A helical minibinder against a SAWADEE domain-containing protein

We start with a 94-residue minibinder that lays its second helix across the strands and neighbouring loops of its target, a SAWADEE domain-containing protein from Pentapetalae.

Here is the target: MEAKSSRDSSWYDVGSFLNHRVTANGEFEARVRFTGFDRSHDEWINVKSSIRERSIPLVESECHLIEVGDLVLCYRKIGDSELYYDAHIVQIERKLHDIQGCKCSFQVLYDHDNDEETVVLSKLCRRSQ

And here is the starting design: SRRERFRRRYEEALDRFARILREIRAGGVISEDEFDEMMARYIRFLIAYLDVIEEDPNDEEYRRIVEYFRRRPRQMAQQYEQERQQQQRRRSRQ

The predicted pose of the binder on its target:
């Protein structure tokens, strides 16, 4: 399972679910311990919008599965930050693969800040079924 | 389908709850791994429920099932925490 932190809008692996609650608005929340973090990083996280099955890193043979409009999880480096953000595919430049692997370019639009970036397949994860 | 996923997650959560209830009735202590698995299955069940009611919000059967399960993880979390505190008190007396 993975969860989106309210601190940075990035998705992190869930280590454990410590508890649950229902808010005054009737929304389900879970108390999350993130993998590799201590209790000081625990959060109450909305189940519907911000907890899901772990996204799956794409391998070269899966390149053809990605289409324009798809929701992906994208690795993003900004300065010292190396984080995973939701993004939608807005354009694909497809090329023949060679012995070094996938040569396609994927233009993504990040959901949280509307910024765009062109990335290679190794930066992308697909949603679980 | 969303309904098939809901049924699968329901059965998985019920199976884990039943195992934990049998352990408690036998006088056992819930391990951290057992609690973590129970919570993971419960959260997967909630996600499947929320998907179903988004598609068909008027189905009372799904709401009744979820209401039945809302209390159990809280009760088990309270029992788990009470058992941990009781064990810590026994260790501190030695």
């Amino acid at each position: 399972m993975e969860a989106k932190s309210s601190r940075d809008s990035s998705w992190y692996d869930v280590g454990s679910f410590l508890n649950h609650r229902v808010t005054a608005n009737g929304e389900f929340e879970a108390r999350v311990r993130f993998t590799g973090f201590d209790r000081s990083h625990d959060e109450w996280i909305n189940v519907k919008s911000s907890i899901r099955e772990r996204s799956i890193p794409l391998v070269e043979s899966e390149c053809h599965l990605i289409e324009v409009g798809d929701l992906v999880l994208c690795y993003r480096k900004i300065g010292d930050s190396e984080l995973y953000y939701d993004a939608h595919i807005v354009q694909i430049e497809r090329k023949l693969h060679d012995i070094q692997g996938c040569k396609c370019s994927f233009q993504v639009l990040y959901d949280h800040d509307n910024d765009e970036e062109t990335v290679v397949l190794s930066k992308l994860c697909r949603r679980s079924q | 389908s969303r309904r098939e996923r809901f049924r699968r997650r329901y059965e998985e959560a019920l199976d884990r709850f039943a195992r934990i209830l049998r352990e408690i009735r036998a006088g056992g202590v819930i391990s951290e791994d057992e609690f973590d698995e129970m919570m993971a299955r419960y959260i997967r069940f909630l996600i499947a429920y929320l998907d179903v009611i988004e598609e068909d919000p008027n189905d009372e059967e799904y709401r009744r099932i979820v209401e039945y399960f809302r209390r159990r993880p809280r009760q088990m979390a309270q029992q788990y925490e009470q058992e941990r505190q009781q064990q810590q008190r026994r260790r501190s007396r030695q």

Along helix 2, the binder's F35, M39, A40 and I43 gather around target F17 and L18, while L46, I47, Y49 and L50 cover the area around target F28 and V47. Binder Y42 and R70 hydrogen-bond to target H20, and binder R9 and R44 form salt bridges with target E53. All structures and binding changes here are computed predictions, not measurements. We compare each mutant with the best design so far, the incumbent, and keep its substitutions only if it improves on that design.

For F35->L, Y42->G and R74->D together, the predicted outcome is a large loss of binding. In the incumbent, F35 rests on target L18, Y42 hydrogen-bonds to target H20, and R74 grazes that histidine. Glycine removes the tyrosine ring and may loosen the helix, but the mutant cannot be placed reliably, and we cannot divide the blame.

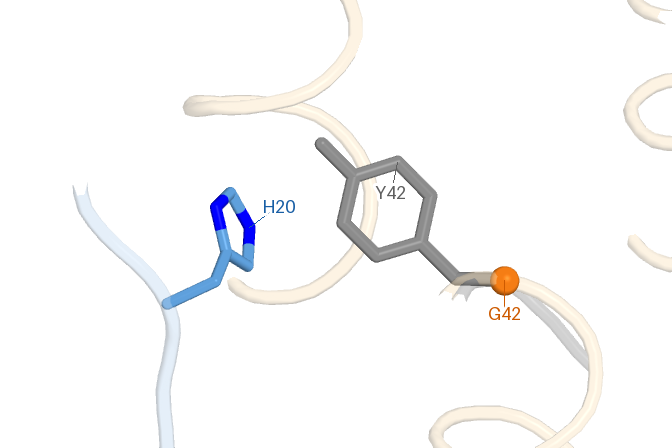
Y42->G beside target H20, with the old side chain gray, the new one orange and target residues blue. Only one of the repeated predictions is pictured each time, with dashes for its possible hydrogen bonds; some don't hold up in repeat predictions, and the text doesn't count them.

The thing to know about E54->D is that it greatly weakens the predicted interaction. This helix 2 residue keeps its charge and shortens by one carbon. Neither version holds a steady contact with the target, so the contacts leave the result unexplained.

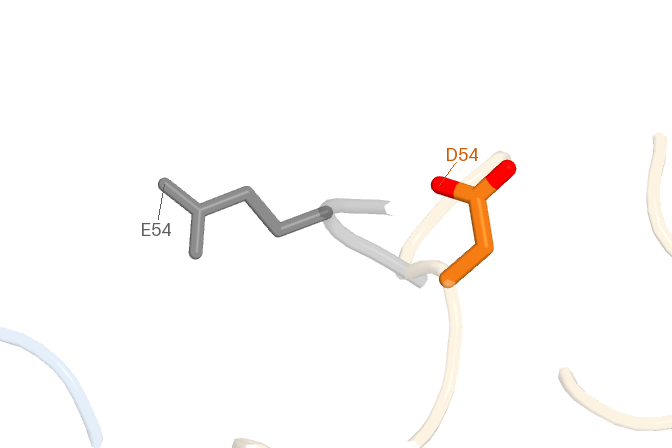
E54->D, with the old binder overlaid on the new pose and no target residue near enough to draw.

R44->K is expected to make the binder less potent than the incumbent. Lysine still lies against target M1, but the salt bridge to target E53 disappears. Positive charge alone seems insufficient, perhaps because the bridge needs arginine's longer reach and broad tip.

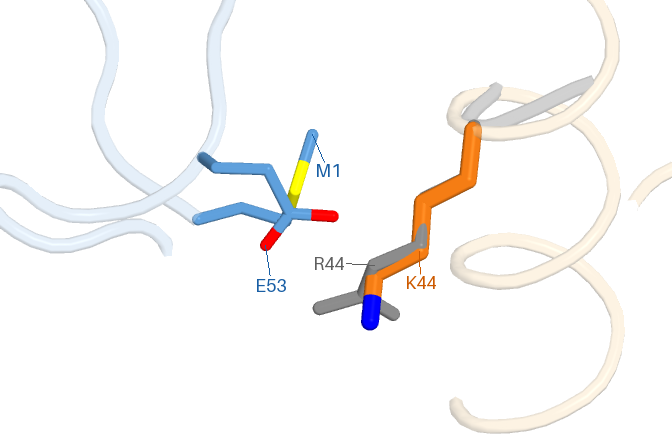
R44->K with target M1 and E53.

With R9->K, A40->N and L50->Q, we get a large predicted loss and no dependable pose. The original residues pair with target E53, sit on target F17, and cover target F28 and K48, respectively. Putting polar amides on those greasy surfaces is one plausible cost.

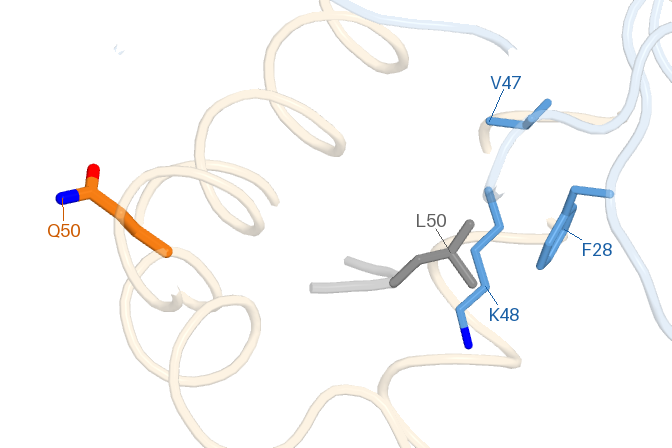
L50->Q overlaid on the earlier pose, with target F28, V47 and K48.

What F35->L does on its own is weaken the modelled interaction. Phenylalanine reaches target L18, whereas leucine makes no lasting contact. Both are hydrophobic, so the ring's size and shape probably matter.

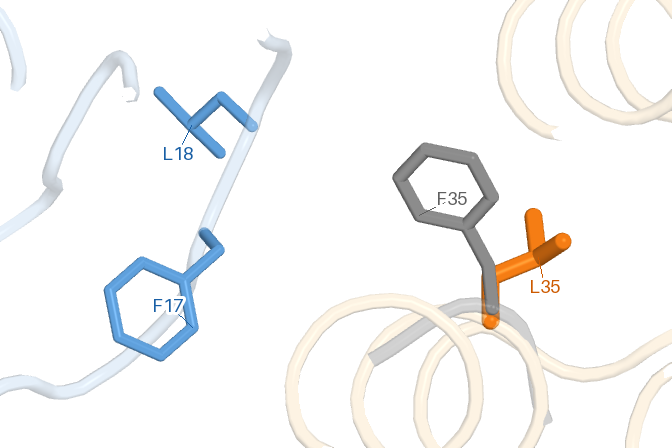
F35->L with target F17 and L18.

M39->Y, Y42->Q and R70->V are predicted to leave the binder far less potent. Y39 keeps methionine's contacts with target F17 and N19 and adds hydrogen bonding to target H20, but Q42 and V70 let go. The binder shifts, bringing its E11 onto target V22 and F28 and its L14 onto target H20, while its R9 parts from target E53. The new contacts apparently do not repay what is lost.

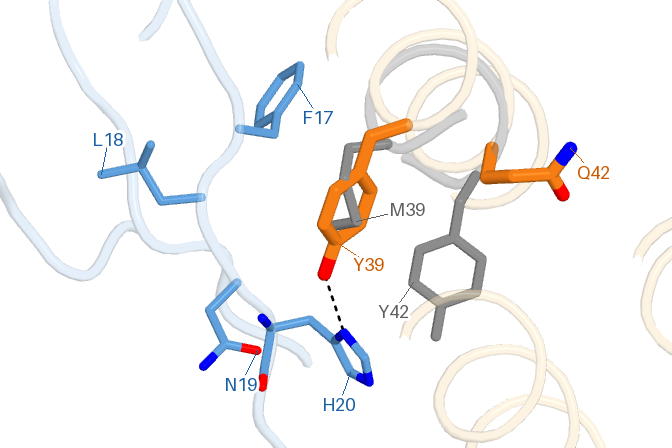
M39->Y and Y42->Q with target F17, L18, N19 and H20.

The computed outcome for L46->A, Y49->A and L50->N is a heavy loss. All three original side chains lean on target F28, and the mutant finds no convincing placement. Stripping the hydrophobic cover from that ring is a likely cause, though we cannot single out one substitution.

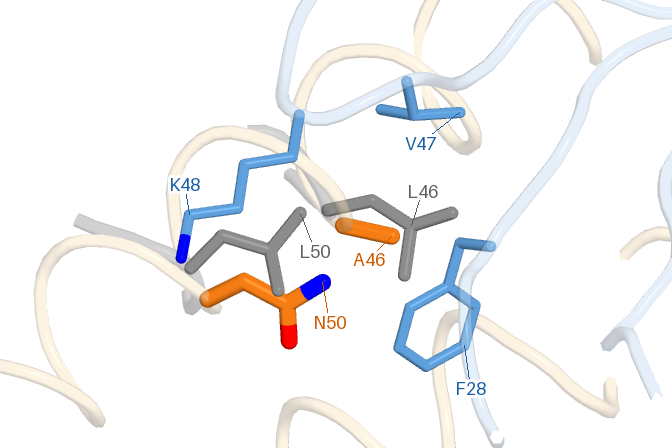
L50->N and L46->A overlaid on the earlier pose, with target F28, V47 and K48.

Turning to helix 3, P73->Q sharply weakens the predicted interaction. Proline only brushes target H20, while glutamine lies against target R21 and hydrogen-bonds to the backbone of target V22. The pose moves, so binder D36, L46 and E55 meet target S16, V47 and K48, respectively, and binder R9 loses target E53. That rearrangement may be the problem.

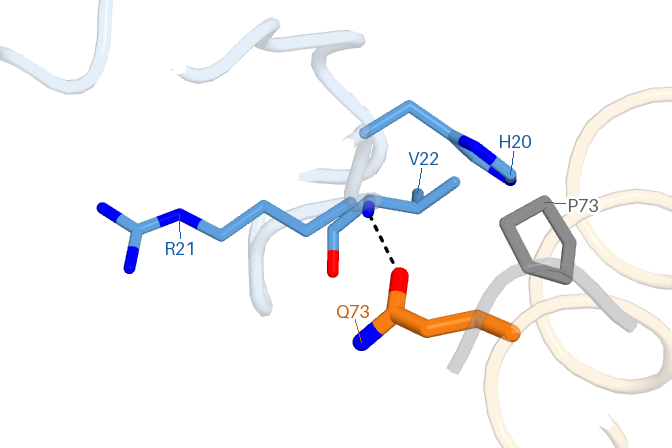
P73->Q with target H20, R21 and V22, the old binder overlaid on the new pose.

M39->K, I47->Q and A77->E are expected to render the binder much less potent. In the incumbent, M39 covers target F17 and N19, I47 nestles against target V47 and I51, and A77 skims target N19. No credible pose emerges, possibly because charged and polar groups are costly to bury there.

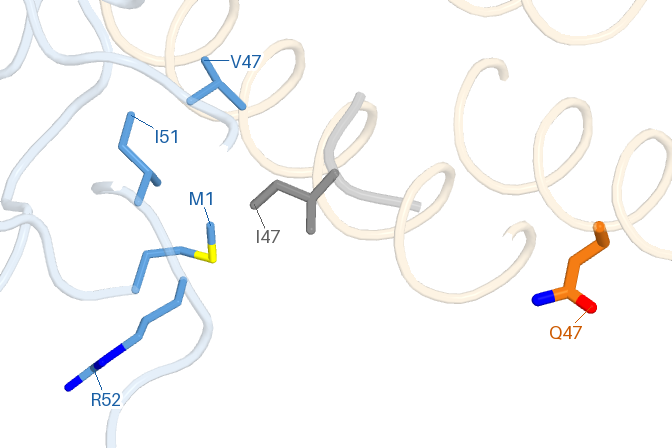
I47->Q overlaid on the earlier pose, with target M1, V47, I51 and R52.

Against the incumbent, F35->V, R44->Y and L50->E come out as a large predicted loss. The placement is uncertain, so we reason from the old contacts. Valine has less reach toward target L18, tyrosine cannot form a salt bridge with target E53, and glutamate would put a charge beside target F28.

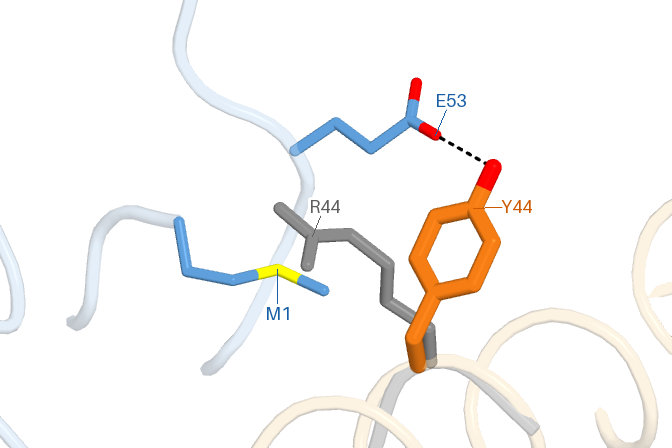
R44->Y with target M1 and E53.

The point about M39->I is that it severely weakens the modelled interaction. Methionine lies over target F17 and N19, and with isoleucine the complex has no reliable arrangement. A flexible, unbranched chain may fit where one branched near the backbone cannot.

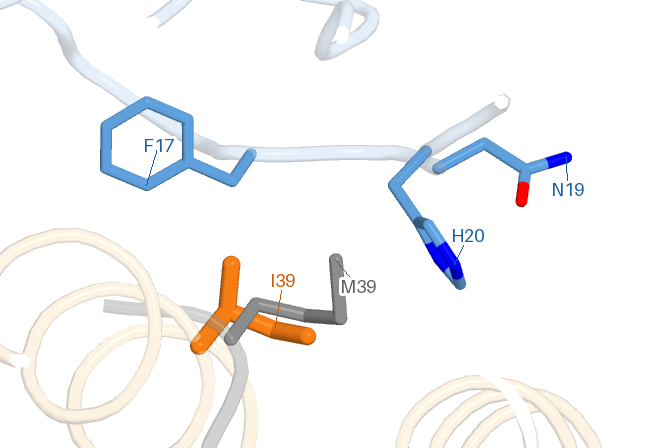
M39->I with target F17, N19 and H20.

M39->E, A40->M and I43->Q make for a far less potent binder in the prediction. The original residues all touch target F17, with I43 also reaching target A30 and V47. The mutant has no trustworthy pose, and added charge, bulk or polarity around that ring could each contribute.

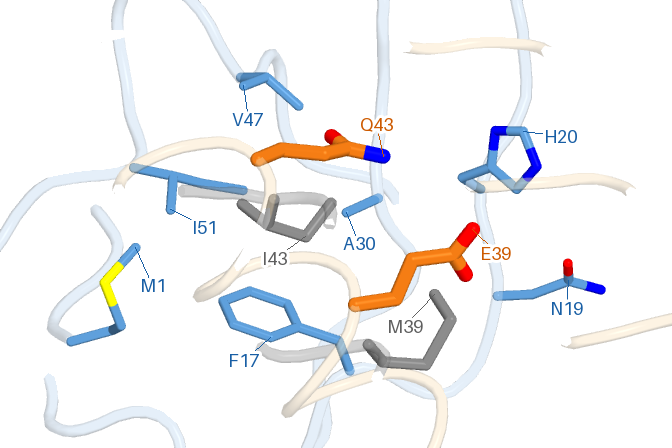
I43->Q and M39->E overlaid on the earlier pose, with target residues including F17, N19, A30 and V47.

For A40->T, I43->V and R74->K, the predicted result is a wash, so the incumbent stays. T40 only grazes target M1 and F17, and K74 remains at the fringe of target H20. V43 keeps target F17 but gives up target A30 and V47, and binder I47 also loses target V47. These mild changes seem tolerable despite the thinner packing.

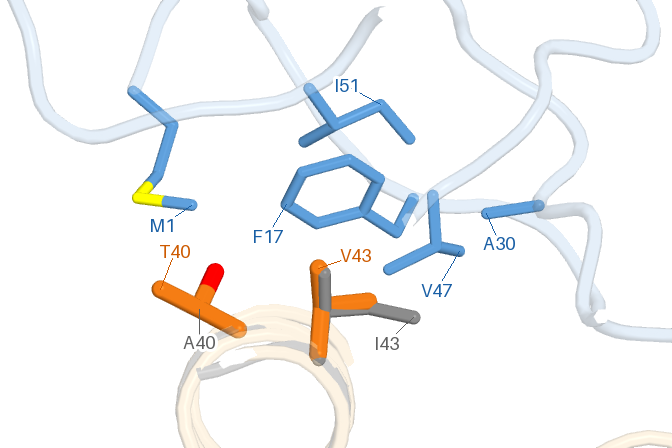
I43->V and A40->T with target M1, F17, A30, V47 and I51.

The effect of A40->L, Y42->F and I43->V is a much weaker predicted interaction, with no well-defined pose. We have just seen valine tolerated, so suspicion falls on its companions. Leucine may crowd target F17, and phenylalanine lacks the hydroxyl for hydrogen bonding to target H20.

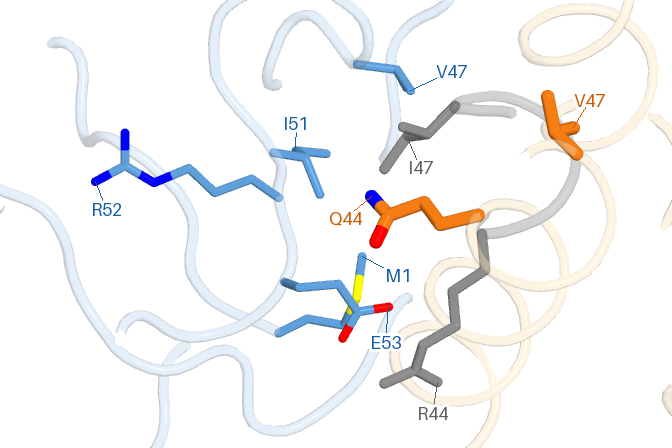
I47->V and R44->Q overlaid on the earlier pose, with target M1, V47, I51, R52 and E53.

Those two substitutions at binder positions 40 and 42 remain untested on their own.

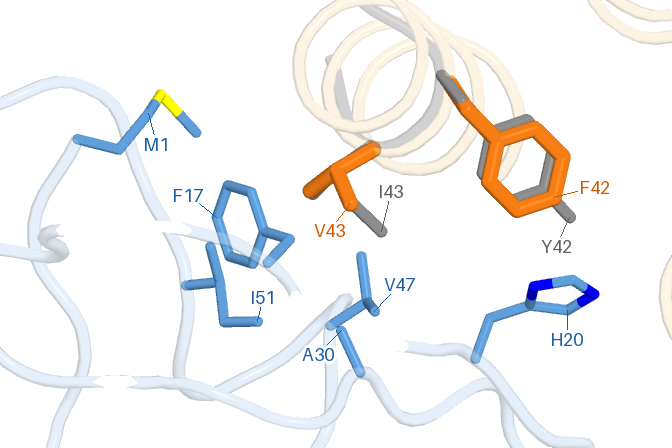
I43->V and Y42->F with target residues including F17, H20, A30 and V47.

We should step back for the mutant that comes just before that one, F35->K, R44->Q and I47->V, which is expected to be far less potent than the incumbent. It puts a charge where F35 meets target L18, removes the charge that pairs with target E53, and shortens the side chain facing target V47 and I51. Any of these could explain why it cannot be placed with confidence.

The predicted outcome for P73->T is a gain, and this mutant becomes the incumbent. Threonine settles against target H20, which proline only brushes, and elsewhere binder E54 forms a salt bridge with target K48. Since glutamine here fares badly, simply removing proline is unlikely to be the explanation. A compact side chain may fit the histidine without displacing the binder.

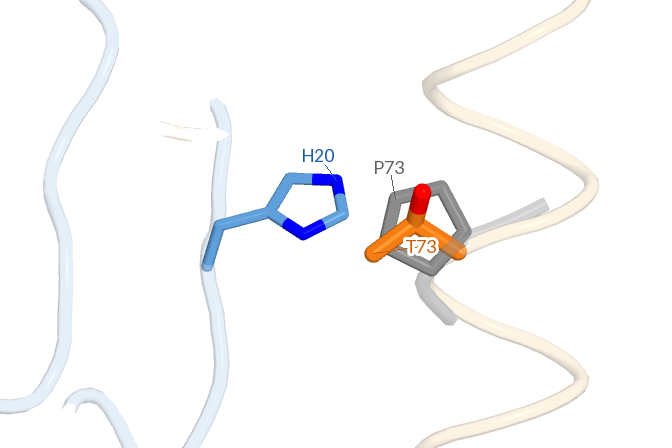
P73->T with target H20.

The thing to know about I43->V, V66->L and A77->T is that they strengthen the predicted interaction, and they join T73 in the incumbent. V43 stays on target F17, L66 keeps valine's contact with target F28, and T77 skims target N19 and H20. Binder M39 gains target H20 and binder L46 gains target V47. Meanwhile binder Y42 loses its hydrogen bond, and binder Y49 and R70 come off target F28 and H20, respectively. Broad repacking may explain the gain, but no substitution can claim it alone.

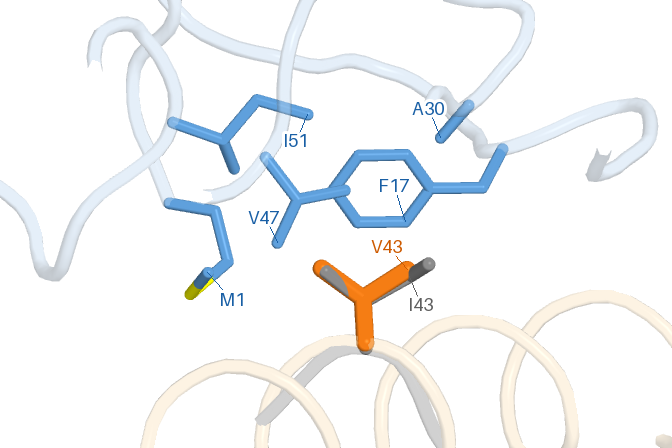
I43->V with target M1, F17, A30, V47 and I51.

The reversal V43->I is expected to leave the binder about equally potent, so valine stays. Isoleucine touches target A30 as well as F17, to no evident benefit. This suggests that the preceding gain owes more to L66, T77 or both.

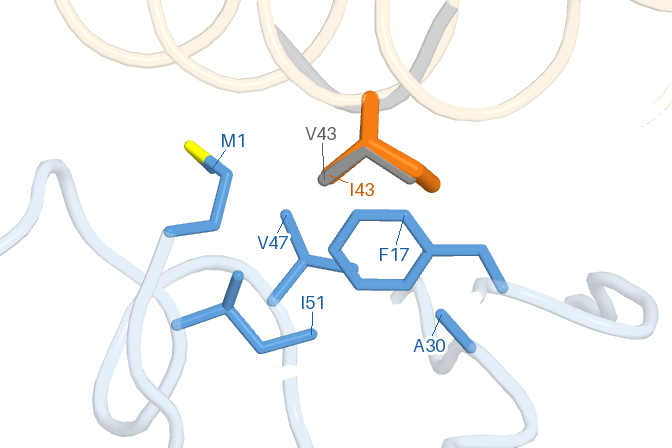
V43->I with target M1, F17, A30, V47 and I51.

G28->E, E81->R and E83->Q amount to a wash in predicted binding and are not kept. The binder's loop position 28 and helix 3 position 83 make no steady contact either way, and R81 only grazes target L18 and N19. At target H20, binder Y42 regains its hydrogen bond while binder M39 loses contact, changes that may offset each other.

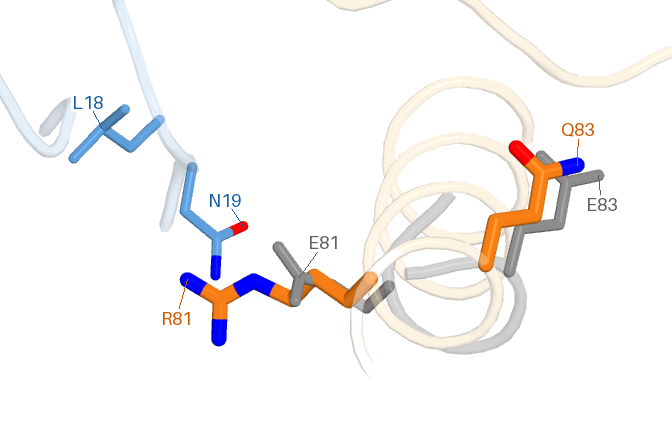
E81->R and E83->Q with target L18 and N19.

The best design overall therefore carries I43->V, V66->L, P73->T and A77->T. Its interface is modelled with confidence, and its predicted binding is far better than the starting design's.

Here is its sequence: SRRERFRRRYEEALDRFARILREIRAGGVISEDEFDEMMARYVRFLIAYLDVIEEDPNDEEYRRILEYFRRRTRQMTQQYEQERQQQQRRRSRQ

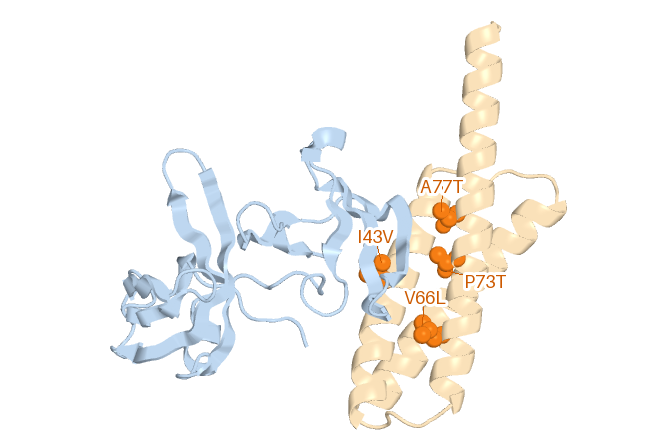
The final complex, with the target pale blue, the binder pale orange and side chains that differ from the start as orange spheres.

So what does this target want? The predictions favor a hydrophobic face on helix 2, with phenylalanine at binder position 35 reaching target L18, methionine at 39 over target F17, a small residue at 40, and valine or isoleucine at 43. Binder L46, I47 and L50, joined by L66, cover the patch formed by target F28, V47 and I51, although these positions are only tested in combinations.

Around that face, the predictions favor arginine at 44, alongside binder R9, to pair with target E53, and glutamate at 54 near target K48. Target H20 is served by tyrosine at 42 and a compact threonine at 73. They argue against glutamine at 73, against charges or amides on the hydrophobic face, and against assuming that a similar side chain will do, since conservative substitutions at 35, 39, 44 and 54 each reduce predicted binding.